Biochemist: Which surface of the target, a cupin type-2 domain-containing protein from Actinomycetota, does this 66-residue minibinder cover?

The target sequence is: MAVIHADDARRSETPGGVMTTLASPTQGGASRALWKVEAKPGAEGPVHDFDVEQVWSWVAGAATVELGGERFEVTAGDTVVMPARTVRRVLADPATGYTAVVTAAAGARAFAADGTEYGVPPWIA

The starting binder is: SLEEEEEIYLRGMRIFIKEFEAFLEKQGLSEEEKEKRLEKYKKPSREVFEAYMKVLREKEEEKKKQ

Here is the predicted structure of the unmutated complex.
Amino acid sequence: MAVIHADDARRSETPGGVMTTLASPTQGGASRALWKVEAKPGAEGPVHDFDVEQVWSWVAGAATVELGGERFEVTAGDTVVMPARTVRRVLADPATGYTAVVTAAAGARAFAADGTEYGVPPWIA
Amino acid sequence: SLEEEEEIYLRGMRIFIKEFEAFLEKQGLSEEEKEKRLEKYKKPSREVFEAYMKVLREKEEEKKKQ
Repeated sequence: MAVIHADDARRSETPGGVMTTLASPTQGGASRALWKVEAKPGAEGPVHDFDVEQVWSWVAGAATVELGGERFEVTAGDTVVMPARTVRRVLADPATGYTAVVTAAAGARAFAADGTEYGVPPWIA
Repeated sequence: SLEEEEEIYLRGMRIFIKEFEAFLEKQGLSEEEKEKRLEKYKKPSREVFEAYMKVLREKEEEKKKQ
């Protein structure tokens, strides 16, 4: 239908960063979720996974990604495809933090490292 | 089922709220400041839940018409 203006974007505060919903089922009726992650320098994201694939694209800063037992560095311009059911943790660069844009299928459900289901996070809903 | 989706969402919402509350405890805030920040977090959470369930109900109704 129409433009989803930045002033209308829903923001969700989390310990690992601020999530801004750009499009989702509740933001524009989208069949996919698209959100922005802004993490402060040194912010440590949780160890978790999702039941569907996520695609992460970094637009500023840097991070260390732990994904499926692998560990690697990313900077602005880099993209990581995180497969479904693959444990991950994103660690913000201690000097810069990061900004990334992320997408997943609508209704994506999050799980803690111990298997506890978080359900659909508010930035994906 | 819609009932299952609602239960899963509500359980997850409670977990996110509990984790945010634990995060606030680590901030060294007064009880008043924690309550203020927590309420500011909870209200949007309830609004998102209601919006999401409305989307799911509307999708279910559209399926029945097809």

Structural biologist: Its two helices lie mostly over loops, covering the target's Glu117 to Ala125 stretch, Arg10 to Pro15, and Pro25 and Thr26. All structures and binding effects here are computed, not measured. We compare each design with the best so far, called the reference.

Biochemist: What comes of changing the binder's Tyr9 to Gln, Phe23 to Met, Lys36 to Arg and Ala51 to Glu?

Structural biologist: The predicted effect is positive, and this becomes the reference. On helix 1, Gln9 keeps tyrosine's contact with target Val120 and hydrogen bonds to its backbone, giving up Ala125. Met23 reaches target Thr14 as well as Pro15. On helix 2, position 51 still meets target Thr26, while 36 has no lasting partner. At target Glu13, a backbone hydrogen bond from binder Tyr41 replaces a salt bridge from binder Arg37. No single change can take the credit.

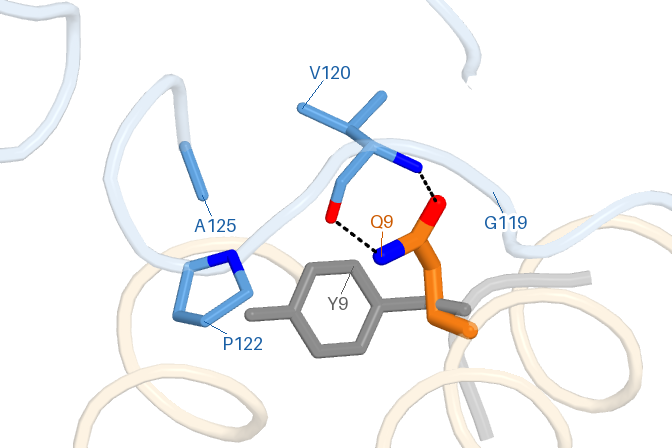
Tyr9 to Gln, with the old side chain gray, the new one orange, and target Gly119, Val120, Pro122 and Ala125 blue. These views use one predicted model apiece and draw its polar contacts as dashes; some don't hold up in repeat predictions, and the text doesn't count them.

Biochemist: And Ile15 to His, on helix 1?

Structural biologist: It outperforms the reference in silico and is kept. Both side chains rest on target Tyr118, which binder Phe16 now leaves. A polar ring may suit that tyrosine better than a branched hydrocarbon does.

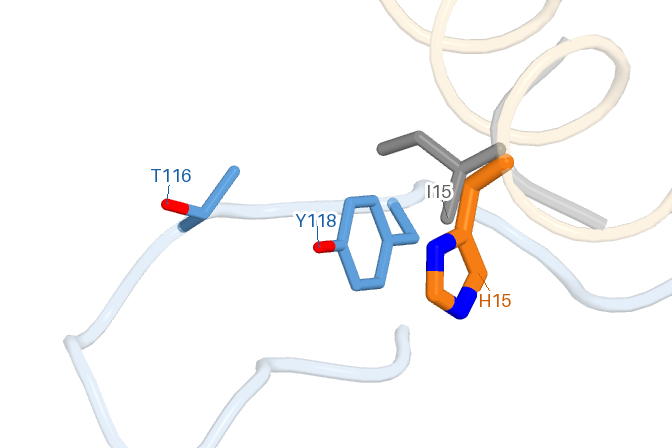
Ile15 to His beside target Thr116 and Tyr118.

Biochemist: How does Glu51 to His fare?

Structural biologist: It brings a large predicted loss, so glutamate stays. Either residue touches target Thr26, though binder Glu19 loses target Pro15. Removing a negative charge near target Arg10 may contribute.

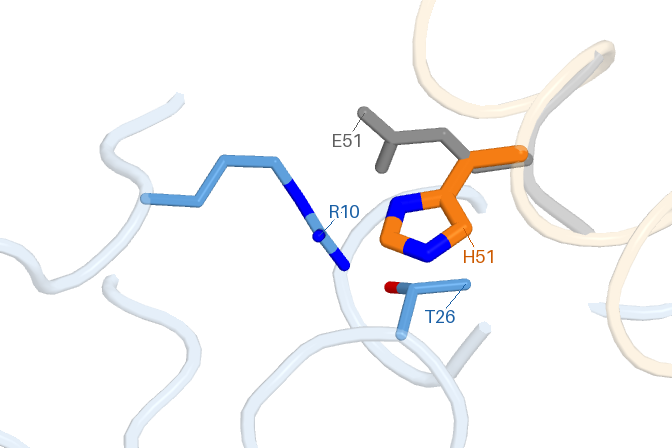
Glu51 to His with target Arg10 and Thr26.

Biochemist: What about Glu5 to Gln, Val48 to Glu, Glu51 to Ile and Tyr52 to Met?

Structural biologist: That design is a far poorer predicted binder and cannot be placed reliably on the target. In the reference, Glu5 pairs with target Arg109. On helix 2, Val48 lies against target Arg10 and Pro122, Glu51 against Thr26, and Tyr52 against Thr26, Val120 and Ala125. Adding charge beside proline and removing an aromatic ring could both hurt, but neither is isolated.

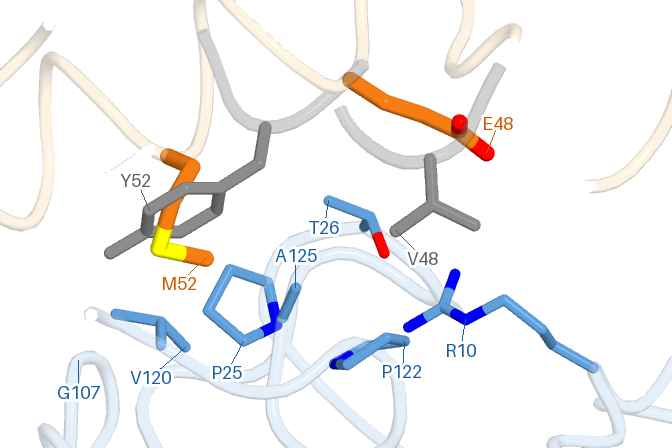
Tyr52 to Met and Val48 to Glu among target residues including Arg10, Thr26, Val120 and Pro122.

Biochemist: What does Gly12 to Val do, on helix 1?

Structural biologist: It underperforms in silico, so glycine remains. Glycine only grazes target Tyr118. Valine presses on target Gly119, while binder Ile8 and Arg11 lose their contacts with target Glu117. The added bulk probably props the helix away from the loop.

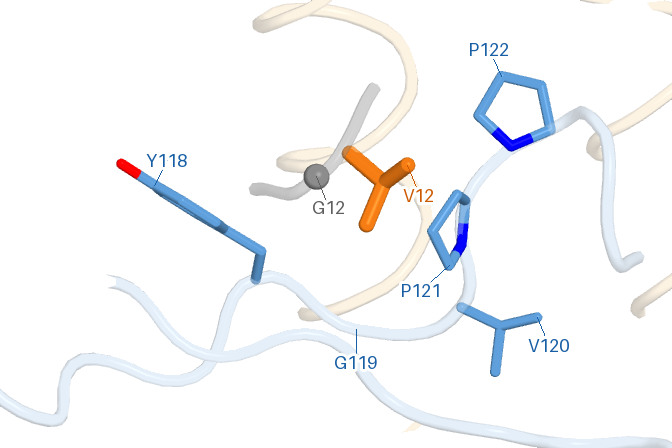
Gly12 to Val facing target Tyr118 through Pro122.

Biochemist: And Ile8 to Tyr, Arg11 to Phe, His15 to Phe and Glu19 to Tyr, all along helix 1?

Structural biologist: Together they are predicted to be severely damaging, and none is kept. Positions 8 and 11 let go of target Glu117, and 11 also leaves Tyr118. The binder shifts: Phe15 meets target Thr116 as well as Tyr118, and position 19 trades target Pro15 for Glu44, Gly45 and Pro46. Binder Tyr41 loses its hydrogen bond too. The new contacts apparently cannot make up for the old arrangement.

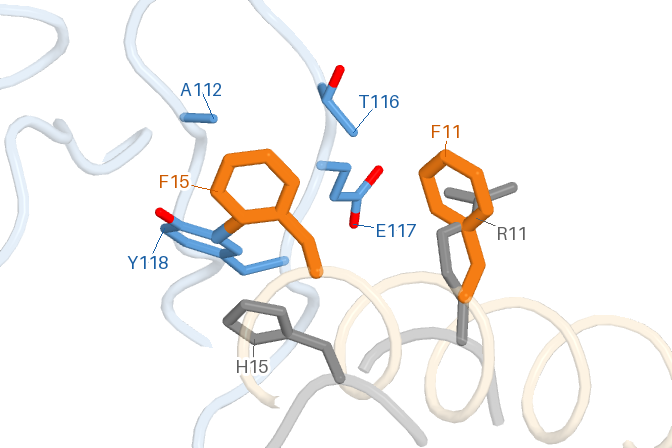
Arg11 to Phe and His15 to Phe with target Ala112, Thr116, Glu117 and Tyr118.

Biochemist: How about Phe16 to Tyr with Val55 to Leu?

Structural biologist: The pair gives a predicted gain and carries forward. Position 16, on helix 1, still sits against target Pro121, Pro122 and Trp123, and position 55, on helix 2, against Pro25. Slightly larger side chains may fill these sites better, but the unchanged partners don't reveal which matters.

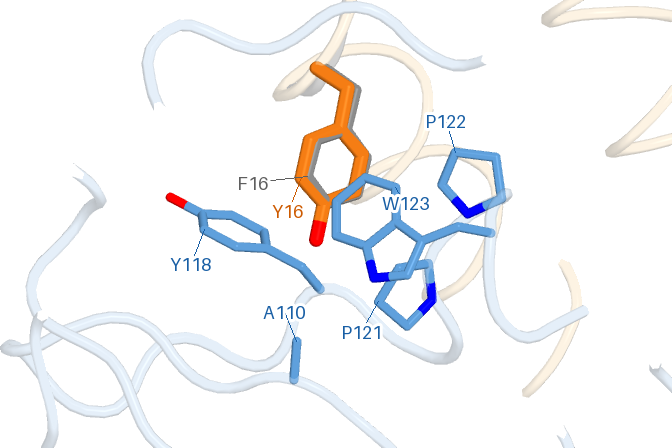
Phe16 to Tyr near target Tyr118, Pro121, Pro122 and Trp123.

Biochemist: What happens with Arg11 to Ser?

Structural biologist: The predicted effect is negative, and arginine stays. It hydrogen bonds to the backbone of target Glu117 and lies along Tyr118. Serine seems too short for either job, and a new contact between binder Tyr16 and target Tyr118 does not compensate.

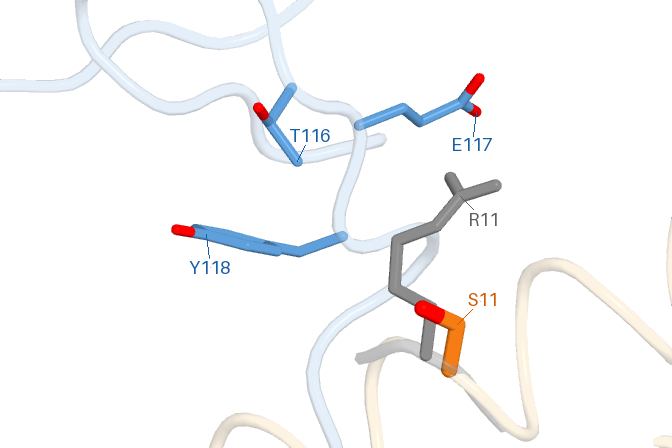
Arg11 to Ser opposite target Thr116, Glu117 and Tyr118.

Biochemist: And Gln9 to Lys?

Structural biologist: It underperforms badly in silico, with no dependable placement of the binder. Glutamine fits against target Gly119 and Val120 and bonds to the latter's backbone. A charged amine is presumably a poor substitute for that neutral amide.

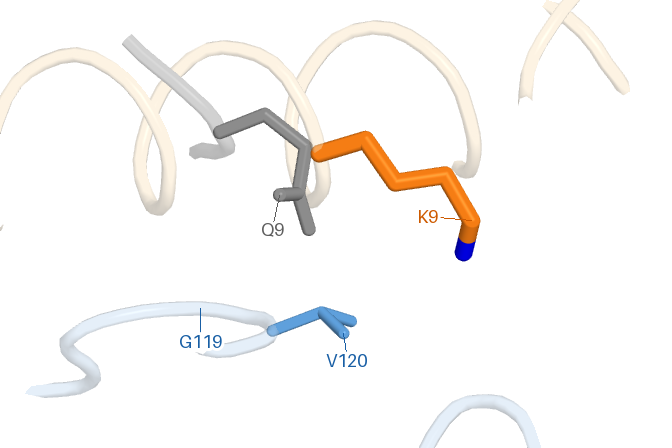
Gln9 to Lys beside target Gly119 and Val120.

Biochemist: What about Gln9 to Met?

Structural biologist: This is a poorer predicted binder, so Gln9 remains. Methionine preserves the packing on target Gly119 and Val120 but lacks the hydrogen bond, and binder Val48 slips off target Pro122. That suggests shape alone is not enough here.

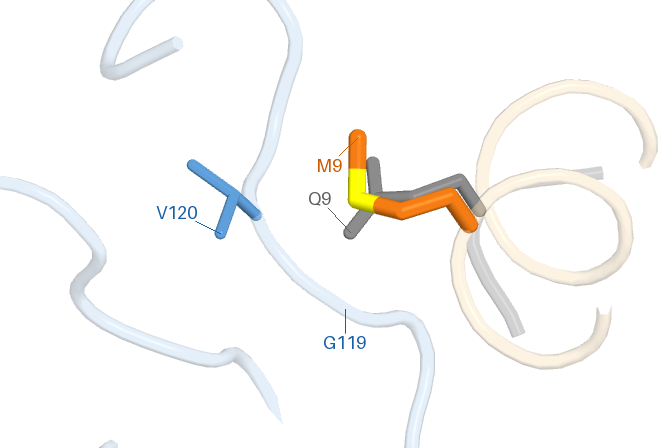
Gln9 to Met beside target Gly119 and Val120.

Biochemist: How do Glu19 to Pro and Tyr41 to Gln do together?

Structural biologist: The predicted loss is large, and both are dropped. Gln41, on helix 2, retains tyrosine's contacts with target Glu13, but Pro19 scarcely reaches target Pro15, where glutamate rested. Binder Gln9 loses its hydrogen bond, and Phe20 and Met23 lose target Glu13 and Thr14, respectively. Proline lacks a backbone amide hydrogen, so distortion of helix 1 is a plausible cause.

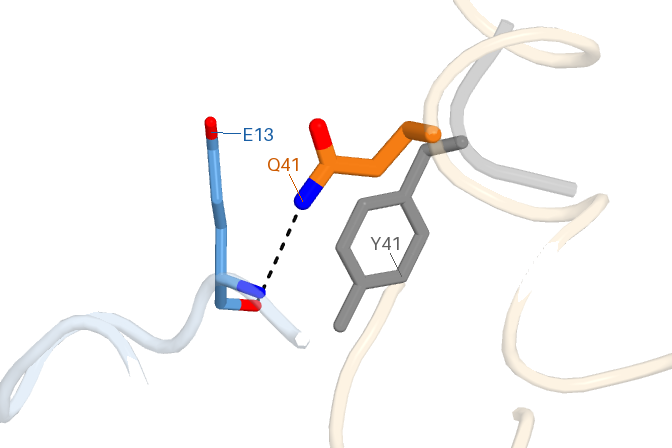
Tyr41 to Gln next to target Glu13.

Biochemist: And Pro44 to Arg, on helix 2?

Structural biologist: It is predicted to be advantageous and joins the reference. Neither residue holds a lasting target contact, but binder Glu51 gains a hydrogen bond to target Gln27. Removing proline may let the helix settle more favorably.

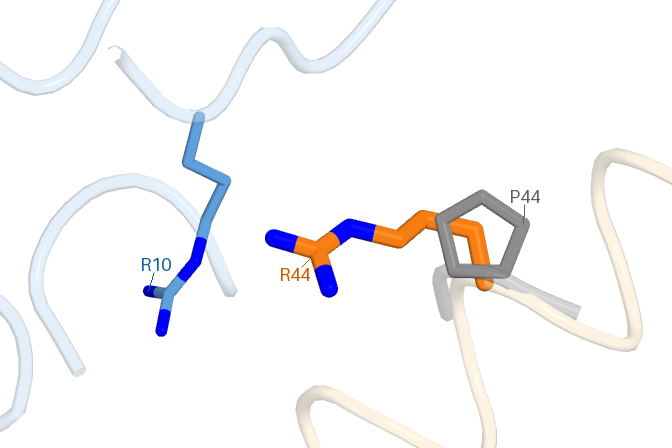
Pro44 to Arg shown with target Arg10.

Biochemist: What comes of Gly12 to Glu, Met23 to Val, Arg44 to Glu and Glu51 to Ala?

Structural biologist: Their predicted effect is strongly negative, so the reference stands. Glu12 meets target Tyr118, Val120 and Pro121, while binder Ile8, Gln9 and Arg11 lose packing on that loop, again suggesting crowding. Ala51 keeps target Thr26 but forfeits glutamate's salt bridge to Arg10 and hydrogen bond to Gln27. Val23 keeps methionine's partners, and position 44 still has none. The blame cannot be apportioned.

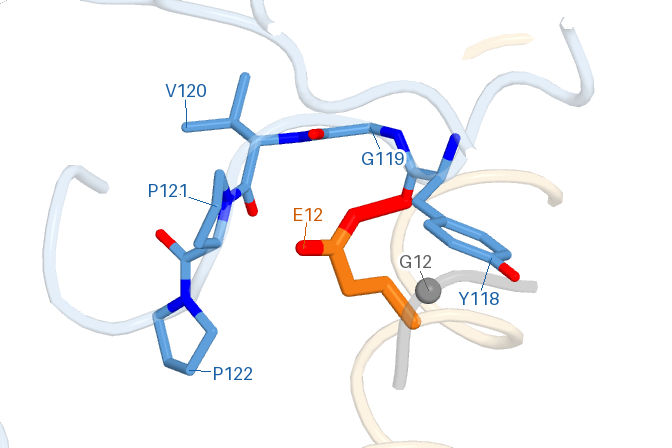
Gly12 to Glu facing target Tyr118 through Pro122.

Biochemist: How about Glu5 to Ser, early in helix 1?

Structural biologist: It is predicted to be tolerated, with no real difference, so Glu5 stays. The salt bridge to target Arg109 disappears, implying that this pairing adds little.

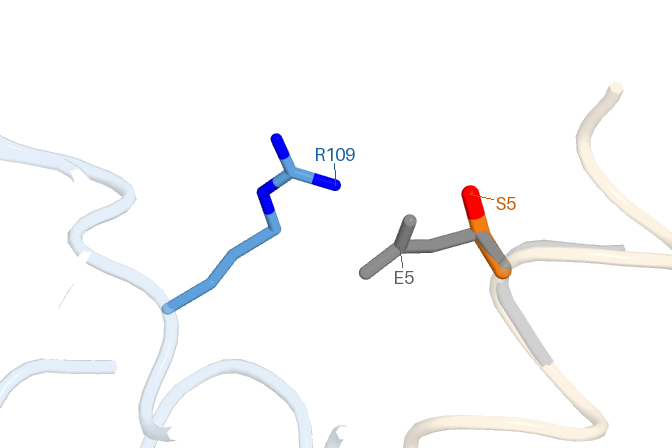
Glu5 to Ser with target Arg109.

Biochemist: And Arg44 to Lys?

Structural biologist: The two are about level in silico, and arginine is retained. Neither engages the target steadily, which fits the idea that the earlier gain comes from removing proline, although positive charge could also help.

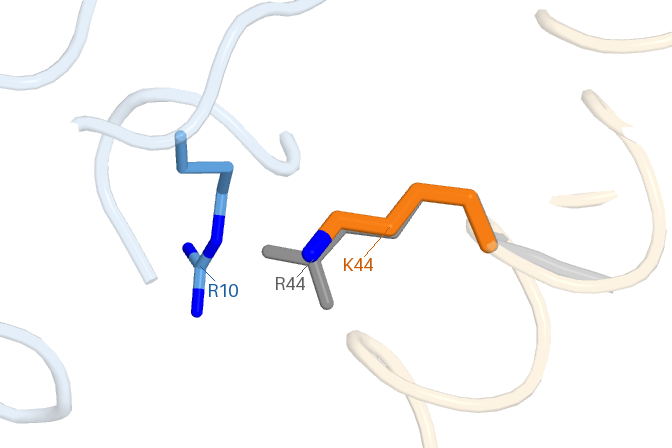
Arg44 to Lys shown with target Arg10.

Biochemist: What about Phe20 to Tyr, Met23 to Leu, Val48 to Ile and Glu51 to Asp?

Structural biologist: The predicted effect is roughly neutral, leaving the reference in place. Tyr20 adds a hydrogen bond to its packing on target Glu13, and Ile48 keeps valine's partners. Leu23 loses target Thr14, Asp51 loses target Arg10 and Gln27, and binder His15 loses a hydrogen bond to target Tyr118. Gains and losses may cancel.

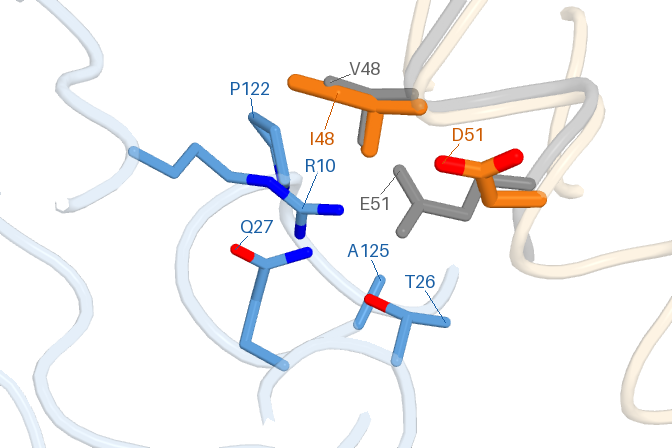
Val48 to Ile and Glu51 to Asp with target Arg10, Thr26, Gln27, Pro122 and Ala125.

Biochemist: How does Tyr41 to Phe with Leu55 to Ile fare?

Structural biologist: It is a poorer predicted binder and is set aside. Without the hydroxyl, Phe41 cannot bond to the backbone of target Glu13 and only brushes that residue. Ile55 covers target Pro25 and Thr26 as leucine does, but binder Glu51 loses target Arg10 and Gln27. Either change could be responsible.

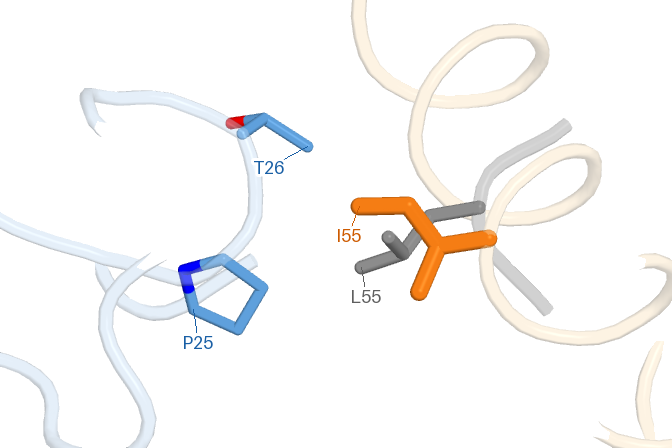
Leu55 to Ile against target Pro25 and Thr26.

Biochemist: Which design is best overall?

Structural biologist: The reference reached with Pro44 to Arg, a far better predicted binder than the start, with a confidently modelled interface. It carries Gln9, His15, Tyr16, Met23, Arg36, Arg44, Glu51 and Leu55.

Its sequence is: SLEEEEEIQLRGMRHYIKEFEAMLEKQGLSEEEKERRLEKYKKRSREVFEEYMKLLREKEEEKKKQ

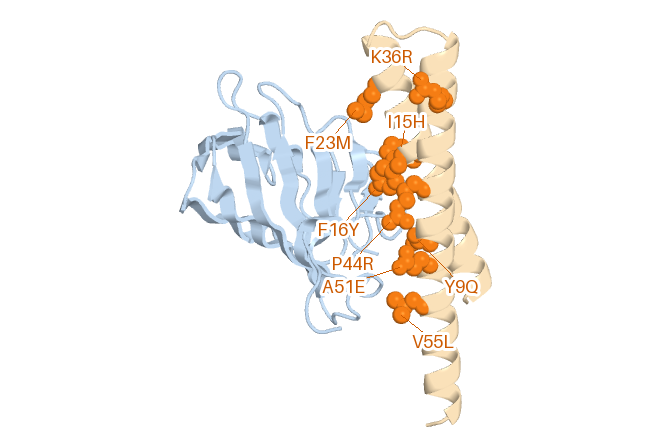
The final complex, with the target pale blue, the binder pale orange, and side chains that differ from the start as orange spheres.

Biochemist: So what does this target want from a binder?

Structural biologist: The predictions favor side chains that hydrogen bond to its backbone: binder Gln9 to target Val120, Arg11 to Glu117, and probably Tyr41 to Glu13. They favor glycine at binder position 12, a polar ring at 15 against target Tyr118, and an aromatic at 16 against target Pro121 to Trp123. Hydrophobic side chains at binder positions 20, 23, 48, 52 and 55 supply further packing. An acid appears to suit 51, where glutamate reaches target Arg10 and Gln27.

They disfavor bulk at binder position 12, lysine or methionine at 9, serine at 11 and histidine at 51. With less certainty, they also argue against proline within either helix and against loading helix 1 with several new aromatics at once.